Mutating a minibinder against a Kocuria XRE family regulator

The target is an XRE family transcriptional regulator from Kocuria.

Target sequence: MTKGSNSSAAPPPNTFARAVNAELRAYAARRKWSQRRLAEESDIPQSSLSKMVWQESRPLTVHYLKVICEALQVDPVSIVSAAERTVRSADRATTQQDYRLAAKEHGQPDVSEEDYL

Starting binder sequence: SERARLKRELAETLVELARRAGGEVSPEELEEAVEASPYDFLFRYGQGVPDSAGPEAQALMIRAAKLILRLMAVEKEERRRARQ

All structures and effects described here are computed predictions, untested by experiment.

The first step makes Q47N, V49I, Q58P and L69M in the starting binder, the initial baseline. Binder Gln47 and Val49 hydrogen-bond to target Leu60 and Asn14 respectively, Gln58 grazes the surface, and Leu69 rests against target Val62, Pro76 and Val77. The substitutions greatly reduce predicted affinity. No reliable bound structure emerges, so the cause is uncertain, although asparagine may be too short to reach target Leu60.

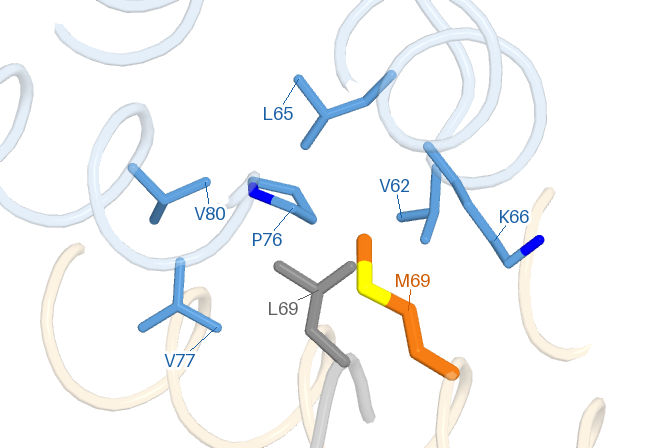
L69M near target Val62, Pro76 and Val77, with the old side chain gray, the new one orange and target residues blue. Dashes in these pictures mark polar contacts in a single prediction; the description keeps to bonds found in a majority of the models.

The next step pairs V49T with I62L. Binder Val49 bonds through its backbone to target Asn14, while Ile62 lies against target Phe16 and Glu84. Set against the baseline, the variant shows far inferior predicted binding. Its placement is unresolved, leaving the cost of these conservative changes unexplained.

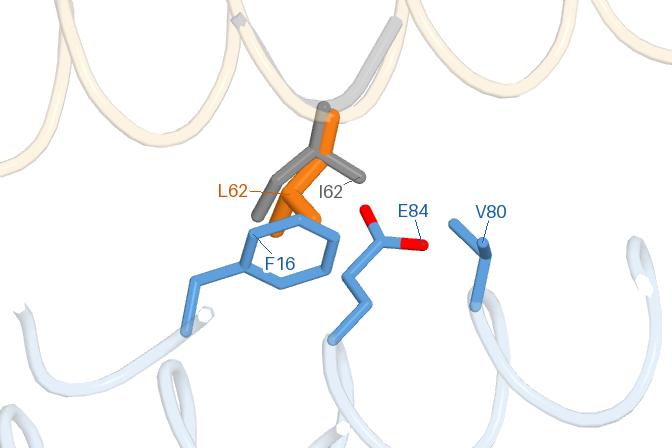
I62L overlaid on the baseline pose, near target Phe16, Val80 and Glu84.

K66H and L69I alter binder Lys66, which touches target Val80 and forms a salt bridge with target Glu84, and the nearby hydrophobic Leu69. The point to note is that the modelled interaction weakens. The new contacts are uncertain, but a mostly uncharged histidine would probably give up the salt bridge.

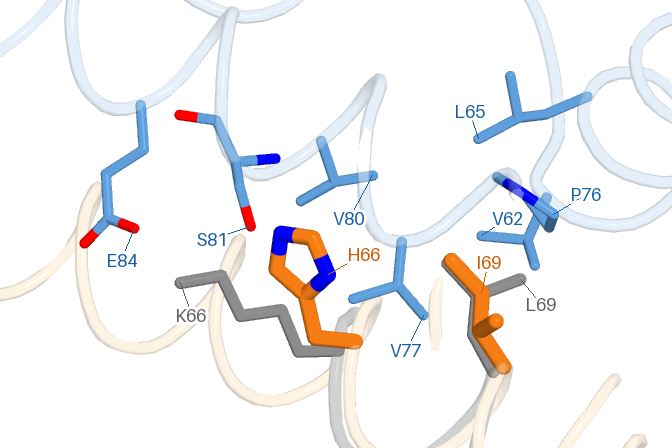
L69I and K66H overlaid on the baseline pose, near target Val77, Val80 and Glu84.

D51N and K66E change binder Asp51, which hydrogen-bonds to the backbone and side chain of target Thr15, and the lysine paired with target Glu84. If they go ahead, the baseline is expected to remain much the better binder. No dependable structure results, though repulsion between the new glutamate and target Glu84 is plausible.

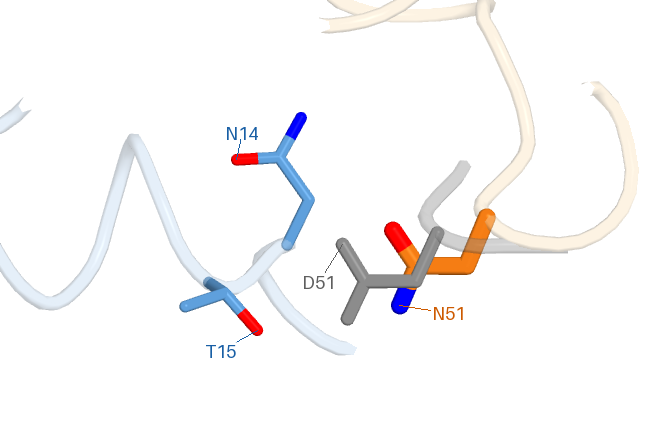
D51N overlaid on the baseline pose, beside target Asn14 and Thr15.

L42M, F43Y, I68V and L69H come next. Binder Leu42, Ile68 and Leu69 all meet target Val62, and Phe43 meets target Thr61. These substitutions sharply lower computed affinity. The geometry is unsettled, but polar histidine may suit this hydrophobic patch poorly.

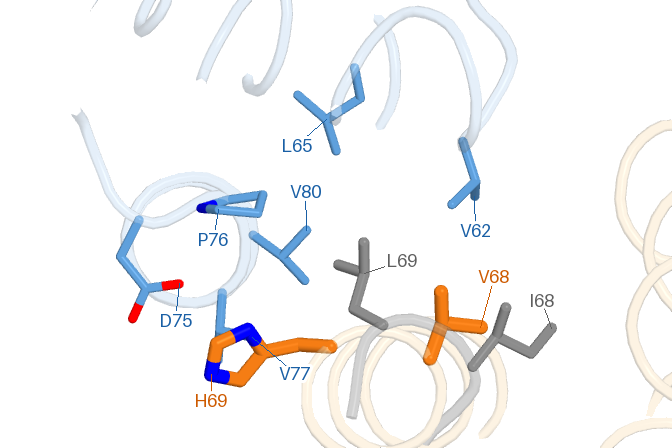
L69H and I68V overlaid on the baseline pose, near target Val62, Pro76 and Val77.

D51E lengthens the binder side chain bonded to target Thr15, and I62Y enlarges the one against target Phe16 and Glu84. Compared with the baseline, predicted binding is much poorer. Crowding at either site is possible, but there is no trustworthy complex to confirm it.

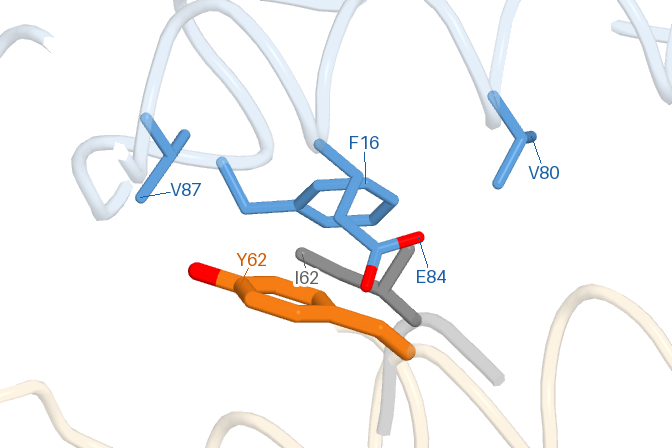
I62Y near target Phe16, Val80, Glu84 and Val87.

K66Q and L69Y replace the binder's partners for target Glu84 and for the patch around target Pro76. What matters is that the predicted interaction becomes weaker. The arrangement is unclear, though neutral glutamine cannot form a salt bridge, which may contribute.

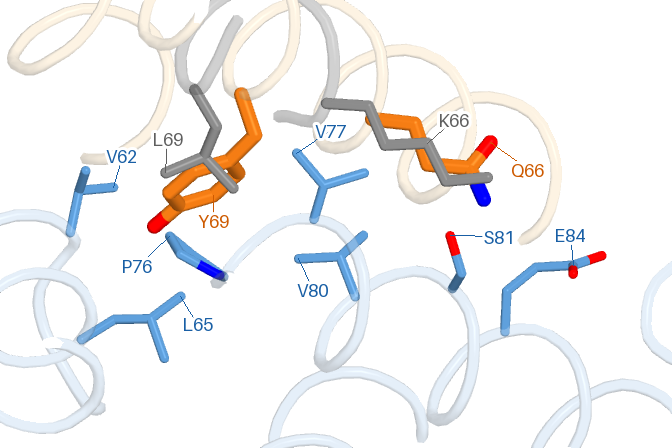
L69Y and K66Q near target Pro76, Val77 and Glu84.

F43V, I62V, K66Q and L69A shorten binder side chains that touch target Thr61, Phe16, Glu84 and Pro76, respectively. Should they be adopted, the baseline is expected to bind better than the result. Lost packing and charge are possible causes, although the variant cannot be placed with confidence.

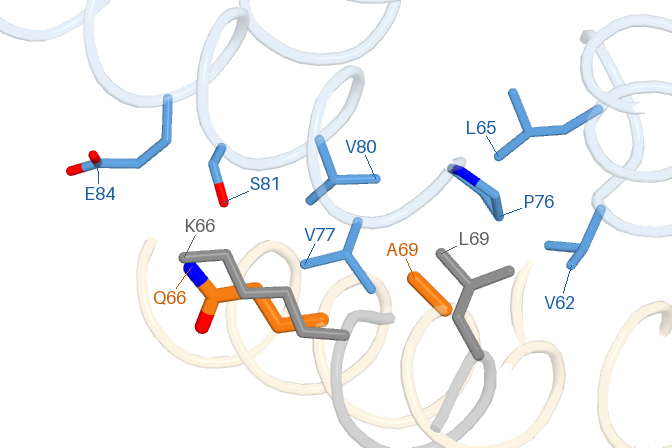
L69A and K66Q near target Val62, Pro76 and Glu84.

Another step combines F43H, P55L, K66A and I68R. Binder Phe43, Lys66 and Ile68 contact target Thr61, Glu84 and Val62, respectively, while Pro55 has no lasting partner. The substitutions cut predicted affinity severely. Without a credible structure, one can only suspect that arginine's charge is unwelcome beside target Val62.

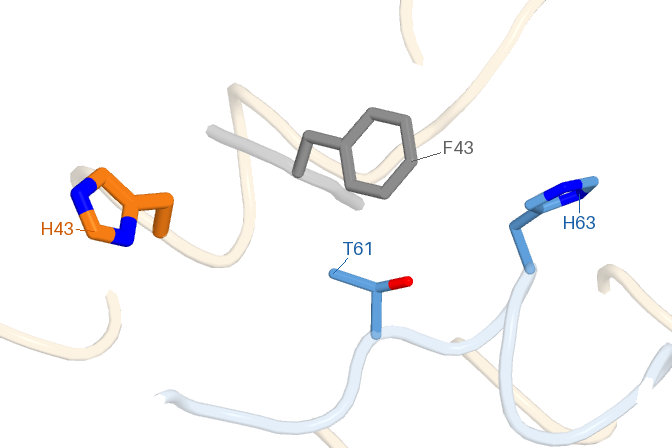
F43H overlaid on the baseline pose, near target Thr61 and His63.

Q58E, I62E, K66G and L69F run along the binder's fourth helix, where the old residues graze target Val87 and cover target Phe16, Glu84 and Val77. Against the baseline, modelled binding is far inferior. The contacts are undetermined, but adding acids and removing lysine near target Glu84 may cause repulsion, and glycine may loosen the helix.

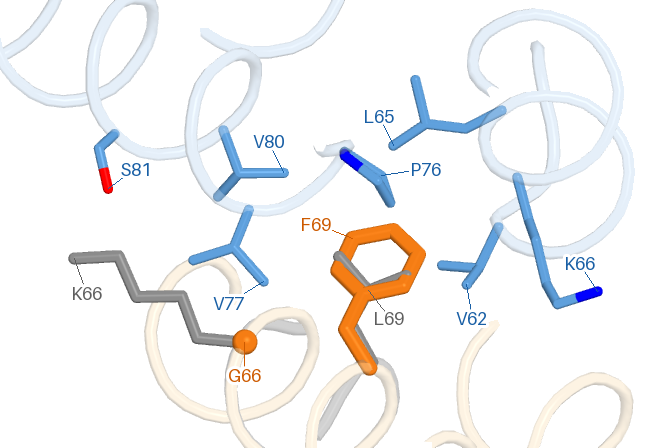
L69F and K66G overlaid on the baseline pose, near target Pro76, Val77 and Val80.

Still on the starting binder, E31A changes a residue with no persistent target contact, and K76E changes one that only brushes target Glu70. The thing to know is that the pair strengthens the predicted interaction, becoming the baseline. Binder Glu76 forms a salt bridge with target Lys66, which plausibly outweighs the like charge of target Glu70 nearby. Binder Ala31 stays out of contact, though its contribution is not isolated.

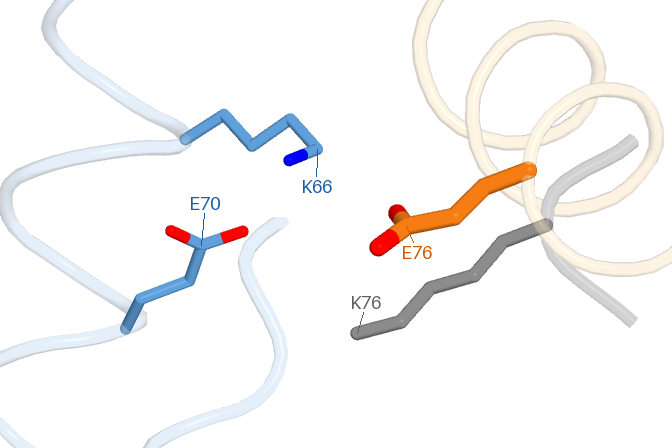
K76E beside target Lys66 and Glu70.

S26T, A33G, R44I and M61I follow. Of the old binder residues, only Met61 consistently touches the target, at Phe16. With these mutations, the baseline is predicted to be outperformed by a wide margin, and all four are kept. The binder shifts: Ile44 meets target Pro59, Ile61 retains target Phe16, and the unchanged Asp40 hydrogen-bonds to the backbone of target Val62 and His63. Some packing is lost, including binder Leu42 on target Val62, but the new seating apparently more than compensates.

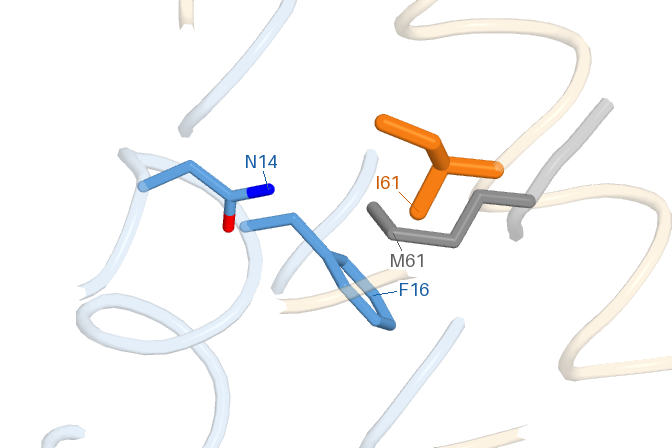
M61I near target Asn14 and Phe16.

F43L and I62H alter binder Phe43, now against target Leu60, Thr61 and Val62, and binder Ile62, against target Phe16, Glu84 and Val87. The substitutions greatly diminish predicted affinity. No firm placement is found, but both could erode hydrophobic packing.

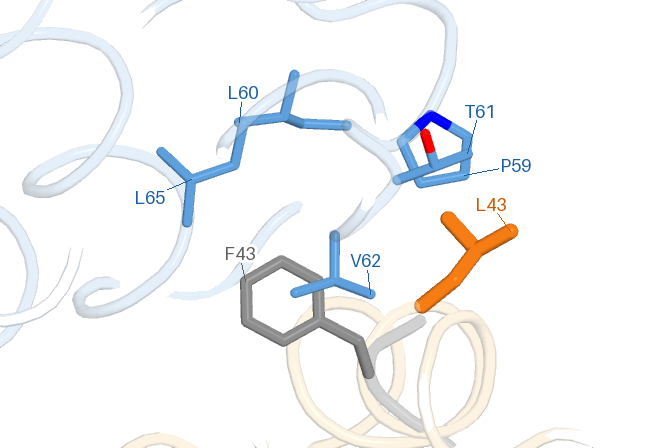
F43L overlaid on the baseline pose, near target Leu60, Thr61 and Val62.

P38D and G46L replace a binder loop proline with no regular target contact and a glycine whose backbone bonds to target Asn14. Set beside the baseline, the variant has superior predicted binding and takes its place. Binder Leu46 keeps the backbone bond, and Asp38 gains no partner. Elsewhere, binder Gln47 reaches target Phe16 and binder Asp51 forms a salt bridge with target Arg18. The benefit may be indirect, perhaps because leucine steadies the third helix better than glycine.

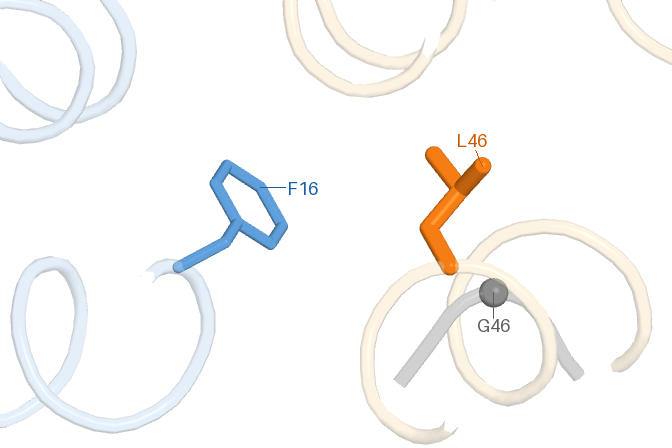
G46L near target Phe16.

E12A changes a binder residue outside the interface, and I44E changes the one resting on target Pro59. The main observation is that the predicted interaction is left about the same, so the baseline stands. Binder Glu44 still lies against target Pro59, suggesting that this contact does not require a hydrophobic residue.

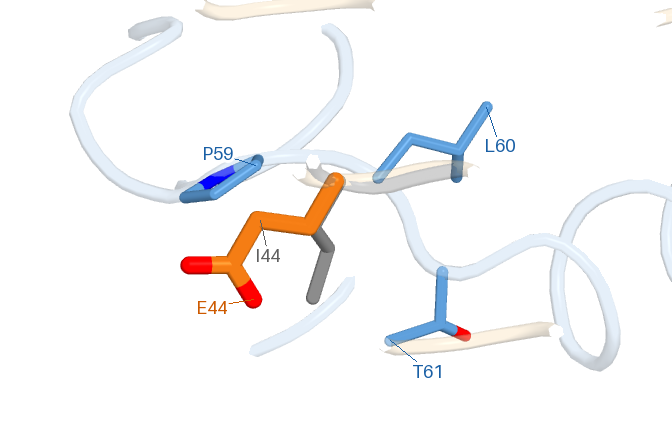
I44E near target Pro59, Leu60 and Thr61.

I44L, L69Y, M72N and E76F are made together. Binder Ile44 touches target Pro59, Leu69 touches target Pro76 and Val77, Met72 spans target Val62, His63 and Lys66, and Glu76 pairs with that lysine. If these go ahead, the baseline is expected to be by far the better binder. Binder Leu44 keeps its contact and Tyr69 bonds to the backbone of target Val62, but Asn72 retains only that valine and Phe76 gives up the salt bridge. Losing hold of target His63 and Lys66 probably contributes.

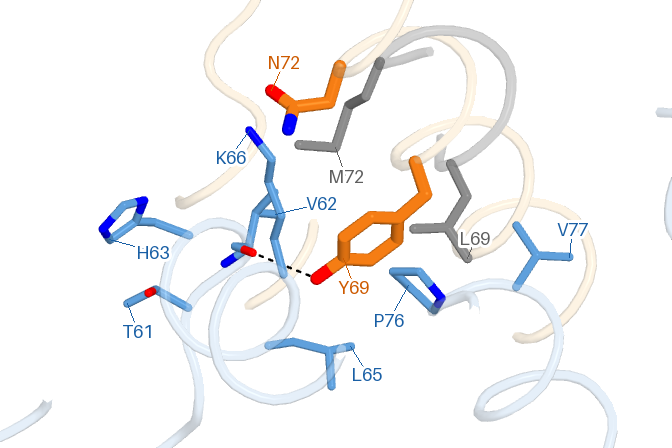
L69Y and M72N near target Val62, His63, Lys66 and Pro76.

L46M, Q47M, I61V and L69F alter binder residues that contact target Asn14, Leu60, Phe16 and Pro76, respectively. The substitutions reduce predicted affinity. Binder Met46 and Val61 preserve their contacts, and Phe69 touches more of the hydrophobic patch. Binder Met47 reaches target Val20 but loses the hydrogen bond to target Leu60, while binder Asp40 releases the side chain of target His63. Extra packing seems not to repay the lost polar bonds.

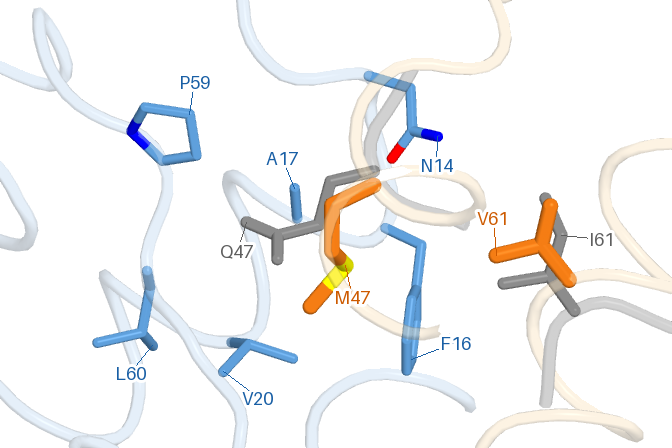
Q47M and I61V near target Phe16, Val20 and Leu60.

I44L, L46F, G48A and D51Y change the binder's contact with target Pro59, two residues beside target Asn14, and the aspartate that holds target Thr15 and Arg18. Compared with the baseline, computed binding is far inferior. Binder Phe46 adds contact with target Phe16, but Tyr51 merely leans on target Thr15, without the hydrogen bonds or salt bridge, and binder Gln47 loses a backbone bond to target Asn14. These polar losses are the likeliest explanation.

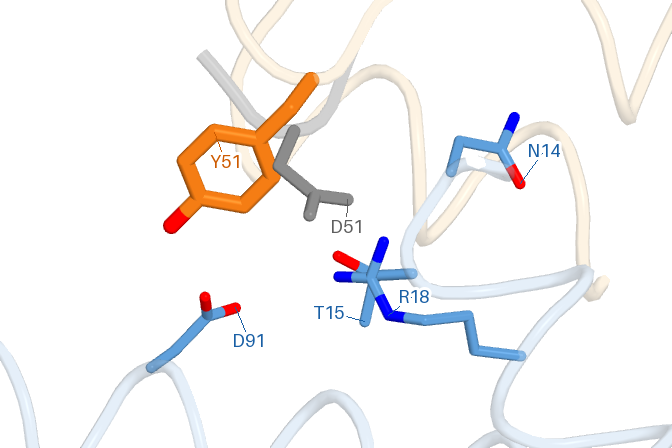
D51Y near target Asn14, Thr15 and Arg18.

The best design carries S26T, E31A, A33G, P38D, R44I, G46L, M61I and K76E, and is predicted to bind far better than the start.

Final binder sequence: SERARLKRELAETLVELARRAGGEVTPEELAEGVEASDYDFLFIYLQGVPDSAGPEAQALIIRAAKLILRLMAVEEEERRRARQ

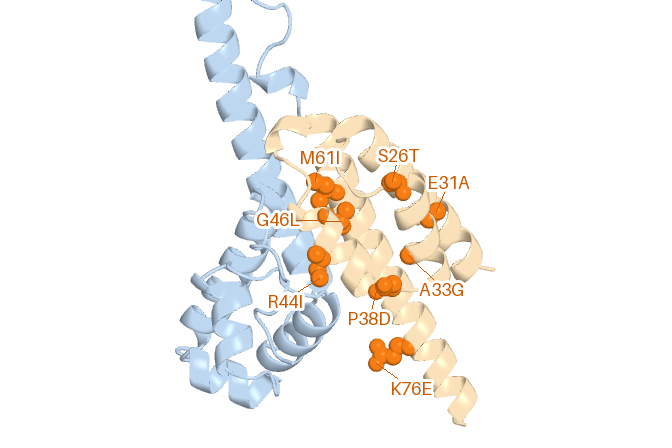
The final complex, with the target pale blue, the binder pale orange and side chains that differ from the start as orange spheres.

The predictions favor a hydrophobic center, with binder Phe43, Ile61, Ile62 and Ala65 around target Phe16, and binder Ile68, Leu69 and Met72 across the patch formed by target Val62, Pro76 and Val77. Around it they favor specific polar partners: binder Asp40 for target Val62 and His63, Gln47 for the backbone of target Leu60, Asp51 for target Thr15 and Arg18, Lys66 for target Glu84, and Glu76 for target Lys66. The binder backbone at positions 46, 47 and 49 holds target Asn14, while binder position 44 appears to accept either isoleucine or glutamate.

Because the mutations come in groups, individual preferences remain inferences. Overall, the predictions argue against removing the salt bridges, putting polar residues into the hydrophobic center, and trading hydrogen bonds for bulk.